# Changing a minibinder against a GreA/GreB family elongation factor

Target, a GreA/GreB family elongation factor from Bdellovibrionota: MPNASALDKKKVIQHLISFLEEELRDLPKNDANLVQKQELESLLVMYRFLPARDHEPTDPIVPTSLVTLQIGSATTFAFIVPRGGGFITAVDGNPLQVLTPNSPLGEALLGRKTSDRVLVEIRGQKREYVIIASS

Starting minibinder: QFGITEEELAELAEEAIRKYGGRSPRYRRFLREFREGVGSMTPRERDRFAFRINLLLEAKSRGFKERLFPSLEARFFRFERR

A model of the two together, with the target as the first chain:
């Protein structure tokens, strides 16, 4: 039985590309959406060139790290992107937070290592995460 | 907590409109209609709307002069289509 903490970074990146492709396809083609169109096209280019190589488990968390987090009794995943984050999606049935370095959780994770505890405030609520793994 | 809840999405939209949308009665009607429509969204649709709101907020924070509300309204009404 597969371990939920063993999410594949290549699959994550491909999922995000597919997500953006769908958003671009669904975007009405008119002048009101020109900025959104340009942003989505820019993100697609960026994500297609994101490195998919796993970092070492002992490396500090950096952009393109895929992080396994524990909050309470639950496990969740986070992937740090340079831009275009701030949402949650699902990859192979696993919830994945897509973060930017400027987000509260993204900022708290950068530079941290496995076993660290981070306390973040998201929309006025304080949450404590434990970093279980990173790649 | 996995994925954005109905209430969290409604609060995100309300905050974005409050911050960048002004106090027009049109925006209050939009928020009411949005809250009524959120209950019919799948979890994936809710996450997609959250992404769209954050994408526009991210663009605005970089100094883009695009008016935020017309883009949100256009995207929301497509979801609400008859």
């Amino acid at each position: 039985m597969p371990n939920a903490s063993a999410l594949d970074k290549k699959k994550v990146i491909q999922h995000l590309i597919s997500f953006l492709e769908e958003e671009l396809r669904d975007l009405p083609k008119n002048d009101a959406n020109l900025v959104q169109k340009q942003e989505l096209e820019s993100l697609l280019v960026m994500y297609r060139f994101l490195p998919a190589r796993d970092h070492e488990p002992t490396d500090p968390i950096v952009p393109t790290s895929l992080v396994t987090l524990q909050i309470g009794s639950a496990t969740t995943f986070a992937f740090i992107v340079p831009r275009g984050g701030g949402f949650i999606t699902a990859v192979d049935g696993n919830p994945l937070q897509v973060l930017t370095p400027n987000s509260p959780l993204g900022e708290a994770l950068l530079g941290r290592k496995t076993s660290d505890r981070v306390l973040v405030e998201i929309r006025g609520q304080k949450r404590e995460y434990v970093i279980i793994a990173s790649s | 907590q996995f994925g954005i809840t109905e209430e969290e999405l409604a609060e995100l939209a309300e905050e974005a409109i409050r911050k960048y949308g002004g106090r027009s009665p049109r925006y209050r009607r939009f928020l009411r209609e949005f809250r009524e429509g959120v209950g019919s969204m799948t979890p994936r649709e809710r996450d997609r709307f959250a992404f769209r709101i954050n994408l526009l907020l991210e663009a605005k924070s970089r100094g883009f002069k695009e008016r935020l509300f017309p883009s949100l309204e256009a995207r929301f009404f497509r979801f609400e289509r008859r």

All structures and binding effects described here were computed, and none was observed in an experiment.

## Mutant 1: L12I, N54Q, E58F, R62Y

As far as predicted binding went, L12I, N54Q, E58F and R62Y together were very detrimental. In the binder's helix 3, Asn54 and Glu58 had hydrogen-bonded to the backbone of target Gly86 and Gly84, respectively. Arg62 in helix 4 had paired with target Glu39, while Leu12 in helix 1 had no steady contact. The mutant could not be placed reliably, and the starting sequence remained the working design.

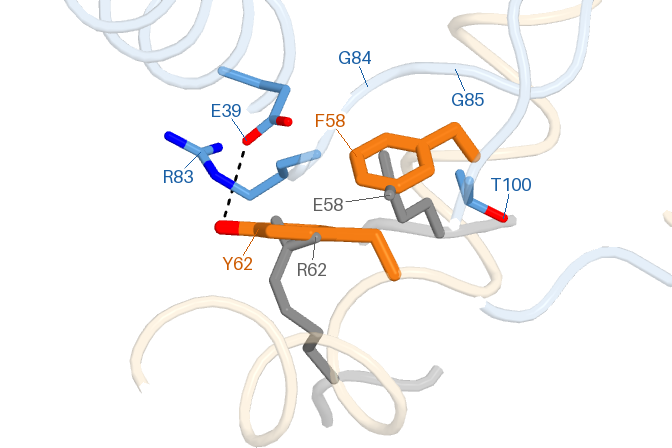
E58F and R62Y near target Glu39, Arg83 and Gly84, with old side chains gray, new ones orange and target residues blue. Here and below, any dashes link polar atoms that lie close in one sampled model; the text counts only contacts that most of the models share.

## Mutant 2: F51Y, R62Y, R75Y, R78A

Judged against the working design, F51Y, R62Y, R75Y and R78A conferred diminished predicted binding. Binder Phe51, in helix 3, had nestled among target Phe19, Leu20, Leu40, Leu43 and Phe87. The helix 4 changes removed arginines that had met target Glu39, Glu23 and Pro28. No clear binding arrangement emerged to apportion blame, and the set was dropped.

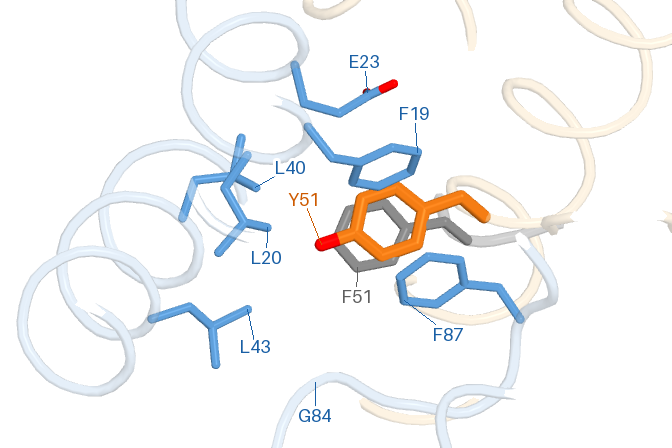
F51Y, overlaid on the earlier pose, among target Phe19, Leu20, Leu40, Leu43 and Phe87.

## Mutant 3: R44Q, E58K

Next came R44Q and E58K, both in helix 3, and the predicted call was reduced binding. Glutamine could not replace binder Arg44's salt bridge to target Glu22, and lysine reversed a charge beside the target's Gly84 backbone. Either might have mattered, but the mutant's position was uncertain. Neither was kept.

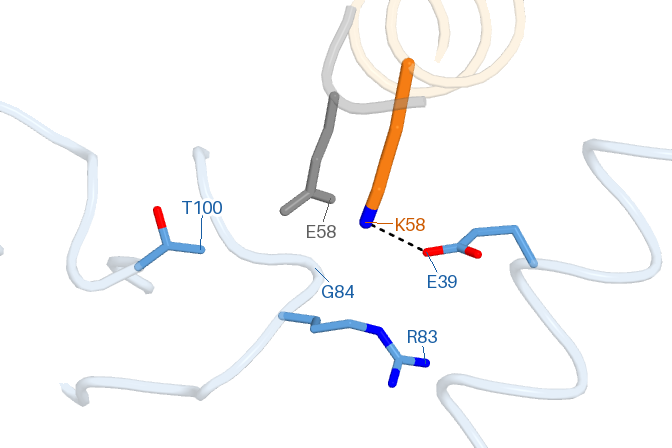
E58K near target Glu39, Arg83, Gly84 and Thr100.

## Mutant 4: E8Q, R48Q, F51M, L55I

Combining E8Q, R48Q, F51M and L55I gave a large loss in predicted affinity. Binder Glu8, in helix 1, had no steady contact, but the others lined helix 3. Arg48 had formed salt bridges with target Glu22, Glu23 and Asp26, while Phe51 and Leu55 had covered target Leu40 and Leu43. With charge and packing altered together, no dependable complex was modelled, and the mutant was discarded.

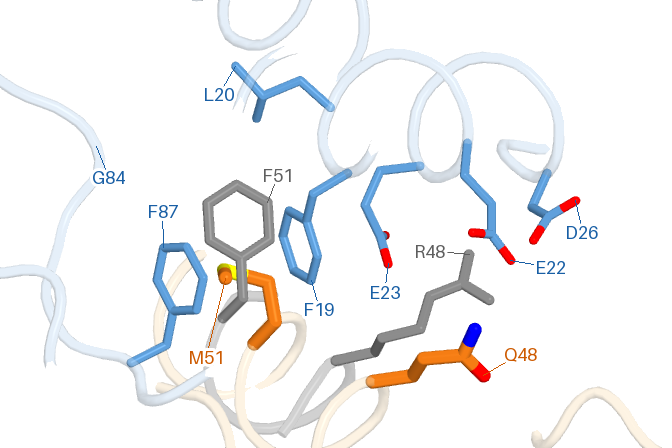
F51M and R48Q, overlaid on the earlier pose, near target Phe19, Glu22, Glu23, Asp26 and Phe87.

## Mutant 5: D47L

D47L was compared with the working design, and its predicted binding was much worse. Binder Asp47, in helix 3, had only grazed target Phe87 and Ile88, so lost contacts hardly explained the result. The mutant had no reliable placement; perhaps leucine was too bulky or greasy beside that strand. Aspartate stayed.

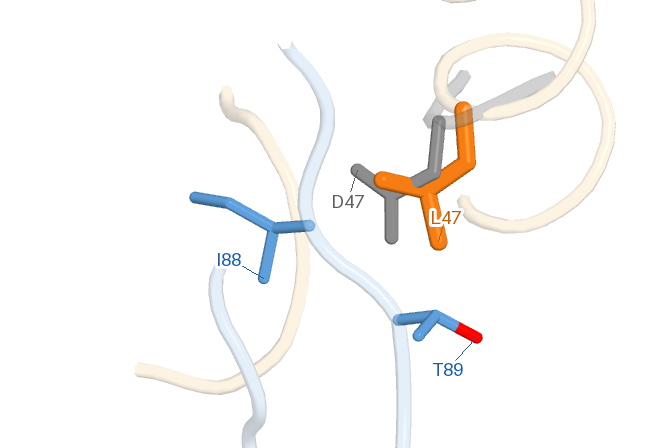
D47L beside target Ile88 and Thr89.

## Mutant 6: F51M, E66I

For predicted binding, F51M with E66I was strongly detrimental. Flexible methionine replaced the binder's flat Phe51 ring in the target's hydrophobic pocket, and isoleucine replaced helix 4's Glu66, which had leaned on target Val35. Losing the ring was a plausible cause, though the unsettled model could not separate the changes. Both were dropped.

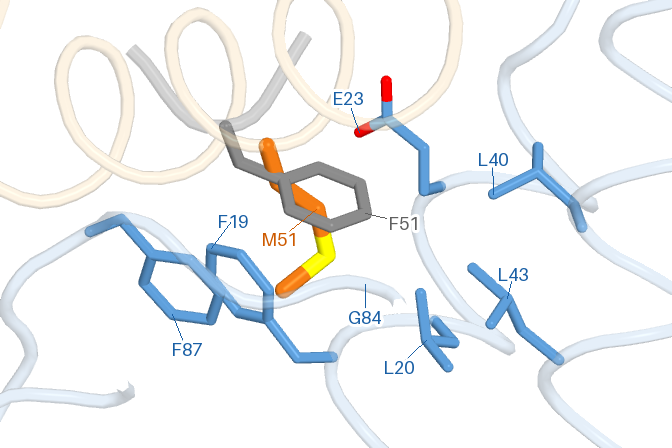
F51M among target Phe19, Leu20, Leu40, Leu43 and Phe87.

## Mutant 7: L68F, R75Q

Relative to the working design, L68F and R75Q in helix 4 conferred improved predicted binding. Binder Gln75 kept the hydrogen bond to target Gln36 but gave up arginine's salt bridge to Glu23 and packing on Leu27. Position 68 had no steady contact before or after. Nearby, binder Ser71 switched its hydrogen bond from target Ala32 to Asn33, and Glu66 left target Val35, suggesting that the helix had resettled. Both changes were carried forward.

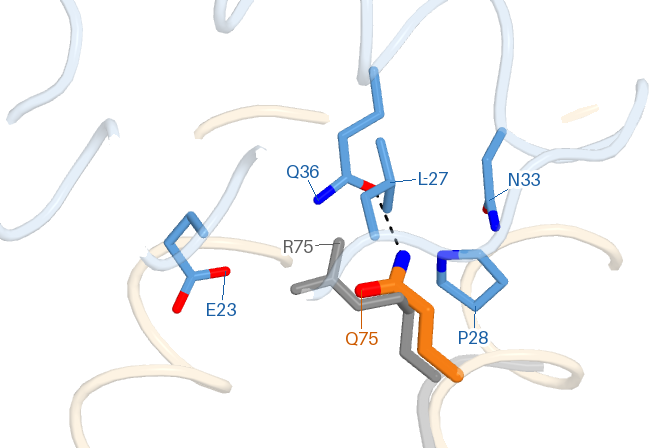
R75Q near target Glu23, Leu27, Asn33 and Gln36.

## Mutant 8: R48W

For R48W, the prediction was sharply reduced binding. Binder Arg48 had lain across target Phe19 while engaging the acidic cluster of Glu22, Glu23 and Asp26. Tryptophan offered bulk without positive charge, which probably explained why no convincing complex was found. Arginine was retained.

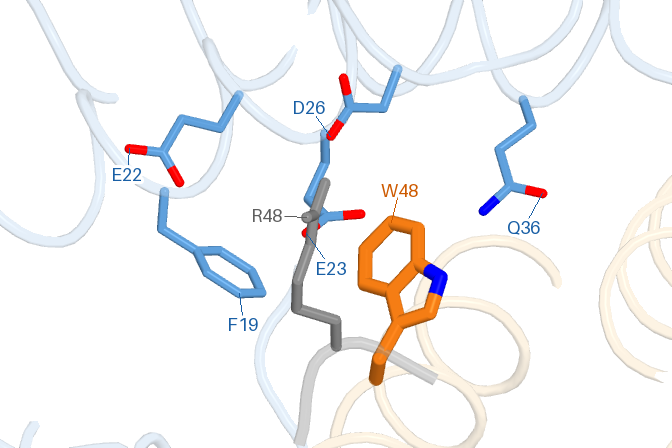
R48W facing target Phe19, Glu22, Glu23 and Asp26.

## Mutant 9: D47S

D47S led to a gain in predicted affinity. Where aspartate had only brushed the target, binder Ser47 hydrogen-bonded to the backbone of target Ile88. A small hydroxyl side chain seemed to suit this strand better than either a carboxylate or the leucine of mutant 5. Ser47 joined the working design.

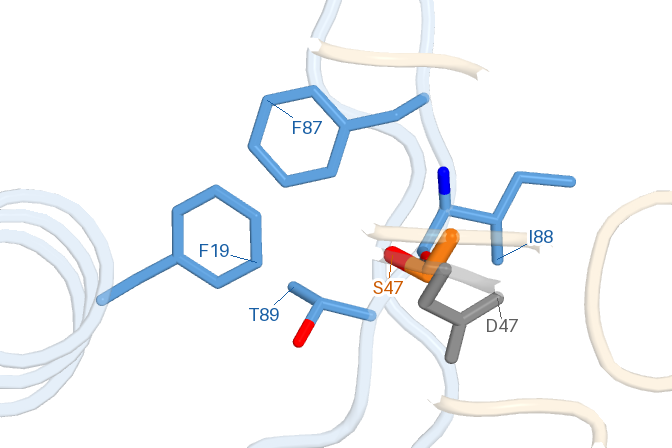
D47S beside target Phe87, Ile88 and Thr89.

## Mutant 10: E58I

Set against the working design, E58I was predicted to bind far worse and was not kept. Isoleucine's side chain could not replace binder Glu58's hydrogen bond to the target's Gly84 backbone, and the mutant's placement became uncertain. Together with the phenylalanine and lysine mutants, this suggested a preference for a hydrogen-bond acceptor here.

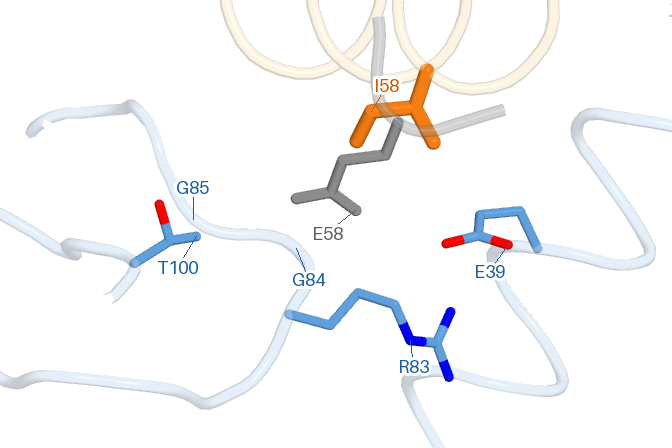
E58I near target Arg83, Gly84 and Gly85.

## Mutant 11: A74E

As far as binding the target went, A74E was predicted to be beneficial. Binder Ala74, in helix 4, had made no steady contact. The longer glutamate reached a target loop, resting on Pro28 and hydrogen-bonding to Asn30 and Asn33. That apparently outweighed the loss of binder Arg67's bond to the backbone of target Asp31, and Glu74 was adopted.

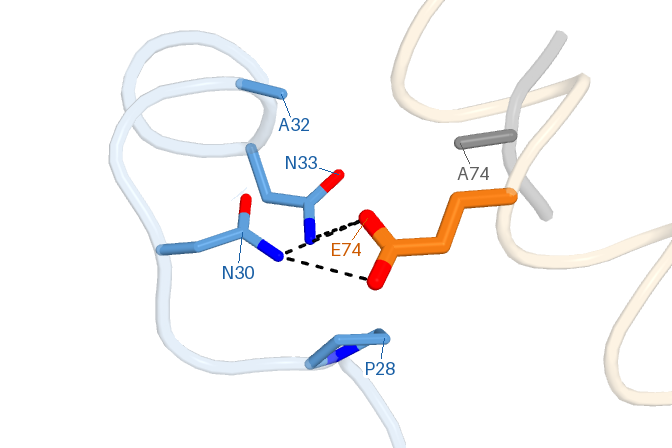
A74E beside target Pro28, Asn30 and Asn33.

## Mutant 12: R52N, N54A

Judged against the working design, R52N and N54A conferred greatly diminished predicted binding. These helix 3 changes removed the groups behind binder Arg52's salt bridge to target Glu23 and Asn54's hydrogen bond to the target's Gly86 backbone. No trustworthy complex showed which mattered more, and both original residues stayed.

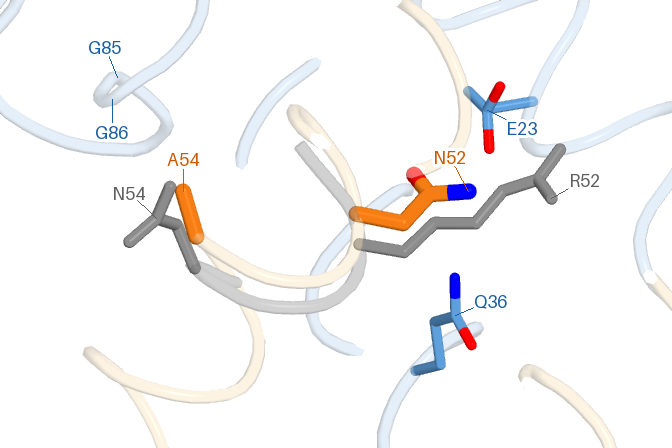
R52N and N54A, overlaid on the earlier pose, near target Glu23, Gly85 and Gly86.

## Mutant 13: F51Y

F51Y was then examined alone, and the predicted call was much weaker binding. The binder no longer settled clearly on the target. Tyrosine added only a hydroxyl, but a pocket lined by target Phe19, Leu20, Leu40 and Leu43 probably offered it neither room nor a good partner. The change was dropped.

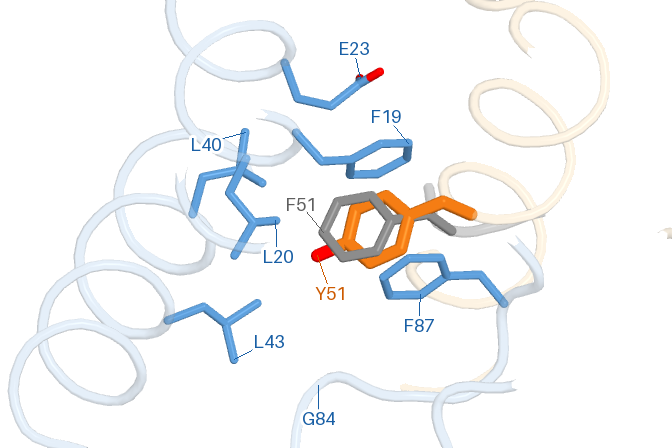
F51Y among target Phe19, Leu20, Leu40, Leu43 and Phe87.

## Mutant 14: F51W

F51W produced a large loss in predicted affinity. Binder Trp51 still touched target Phe19, Leu20 and Phe87 and gained a hydrogen bond to the Gly84 backbone, but lost Glu23, Leu40 and Leu43. Binder Glu11 also lost its salt bridge to target Arg123. The larger ring apparently fitted the pocket poorly, so phenylalanine remained.

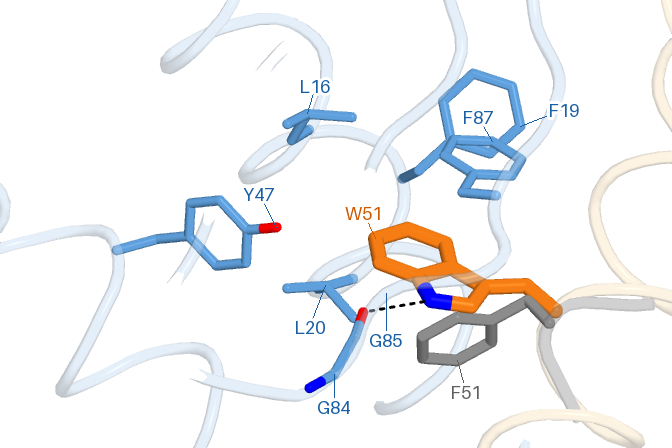
F51W near target Phe19, Leu20, Gly84 and Phe87.

## Mutant 15: L55T

When L55T was compared with the working design, its predicted binding was far worse. Binder Leu55 had rested against target Glu39, Leu40 and Leu43. The shorter, more polar threonine touched Gln36 and Glu39 but neither leucine, probably leaving the hydrophobic patch less well covered. Binder Glu74 also lost its bond to target Asn33. Leucine was kept.

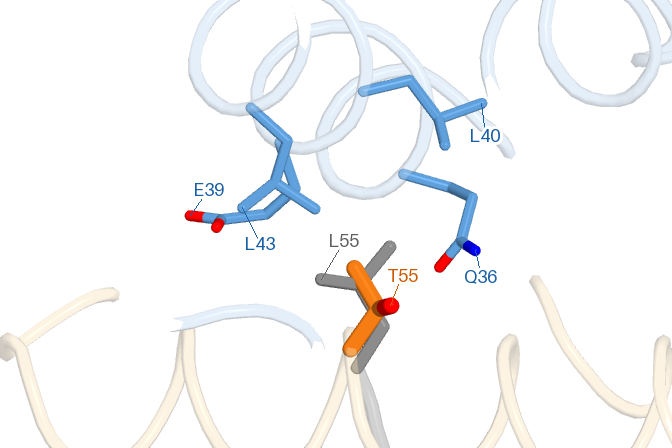
L55T near target Gln36, Glu39, Leu40 and Leu43.

## Mutant 16: Q75R

In terms of predicted binding, the reversal Q75R was very detrimental. Binder Gln75 had touched target Leu27 and hydrogen-bonded to Gln36; arginine merely lay against Gln36, without regaining its Glu23 salt bridge. Binder Ser71 and Glu74 also lost contacts with the target's Pro28–Asn33 loop. In this setting the longer side chain seemed to disturb its neighbors, and glutamine stayed.

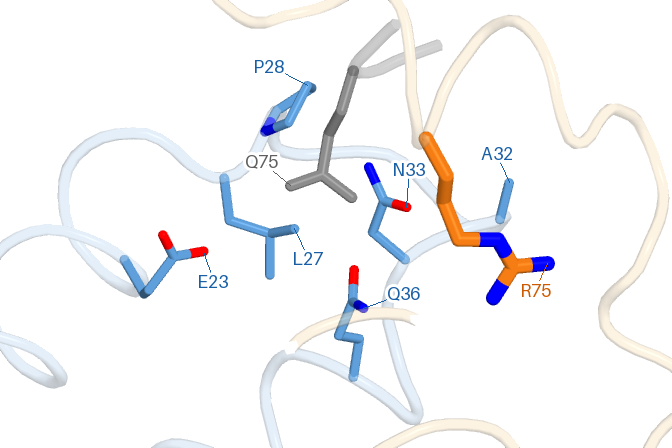
Q75R near target Glu23, Leu27, Pro28, Asn33 and Gln36.

## Mutant 17: E6P, A50S, L57K, P70A

Against the working design, E6P, A50S, L57K and P70A conferred improved predicted binding. In helix 3, binder Ser50 hydrogen-bonded to the backbone of target Gly86, which alanine had only skimmed. Pro6 (helix 1), Lys57 (helix 3) and Ala70 (helix 4) made no steady target contacts.

Elsewhere, binder Arg48 gained a bond to the target's Glu22 backbone, Arg67 met target Val35, and Phe68 met target Glu39. Binder Ala59 and Arg62 let go of that glutamate, and Leu55 lost target Leu40. No single change could be credited, and all four were carried forward.

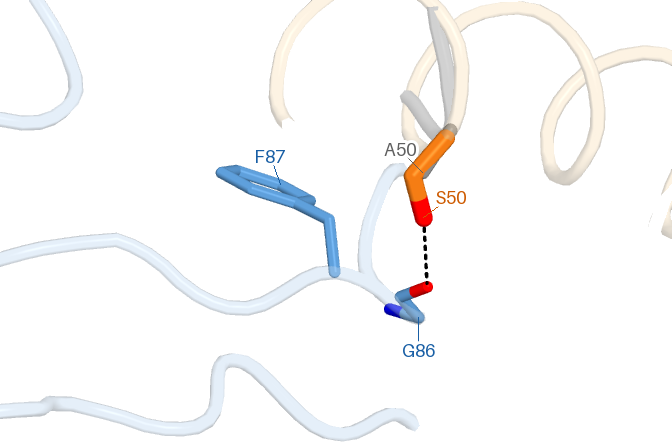
A50S beside target Gly86 and Phe87.

## Mutant 18: F49W, F64R, Q75R, F79W

With F49W, F64R, Q75R and F79W, the predicted call was essentially unchanged binding. In helix 4, binder Arg64 traded phenylalanine's packing on target Val35 for a salt bridge to Glu39. Unlike in mutant 16, Arg75 paired with target Glu23 and lay against Leu27 and Pro28. However, binder Arg48 lost target Asp26 as a salt-bridge partner, and Glu74 left target Pro28. Neither tryptophan made steady target contact. Gains and losses appeared to cancel, and the set was not adopted.

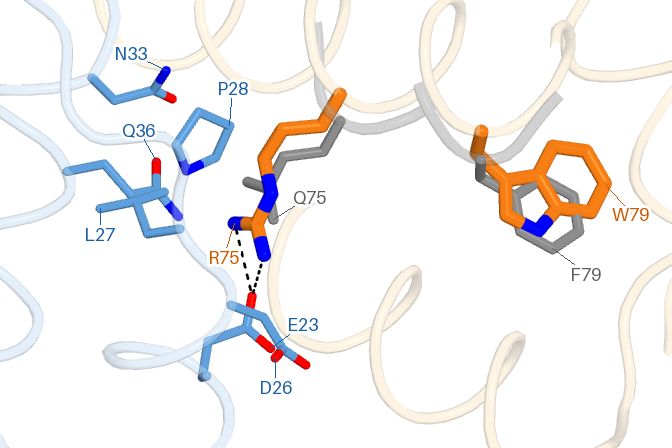
Q75R and F79W near target Glu23, Leu27, Pro28 and Gln36.

## The resulting design and the target's preferences

The best design was mutant 17, carrying E6P, D47S, A50S, L57K, L68F, P70A, A74E and R75Q. It had a confidently modelled interface and was predicted to bind far better than the start.

Final sequence: QFGITPEELAELAEEAIRKYGGRSPRYRRFLREFREGVGSMTPRERSRFSFRINLLKEAKSRGFKERFFASLEEQFFRFERR

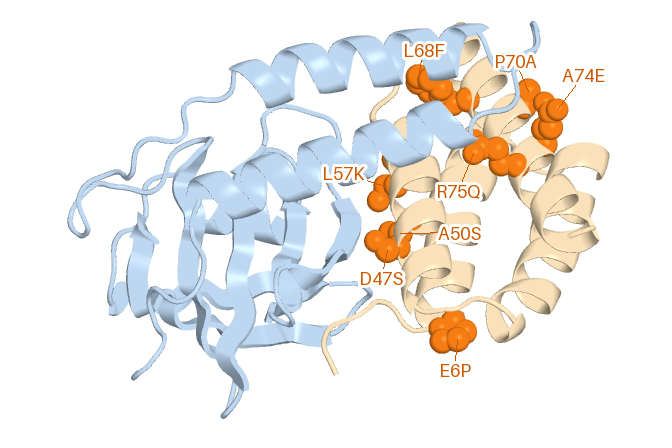
The final complex, with the target pale blue, the binder pale orange and side chains differing from the start as orange spheres.

The predictions favored an interface centered on binder helix 3. Phe51 filled the target's hydrophobic pocket, with Arg44, Arg48 and Arg52 facing the acidic patch of target Glu22, Glu23 and Asp26. Compact polar side chains, binder Ser47, Ser50 and Asn54, suited the backbone of target Gly86 and Ile88. Binder Leu55 and Glu58 also seemed worth keeping, although neither was among the final model's main contacts.

On binder helix 4, the models favored Ser71 and Glu74 as hydrogen-bond partners for the target's asparagine-bearing loop, with Phe64, Arg67 and Phe68 covering target Val35. Glutamine was the safer choice at binder position 75, where arginine depended on its surroundings.

The predictions argued against tyrosine or tryptophan at binder position 51, tryptophan at 48, leucine at 47, threonine at 55 and isoleucine at 58. Overall, they favored preserving the hydrophobic core and its flanking arginines while adding hydrogen bonds around the edges.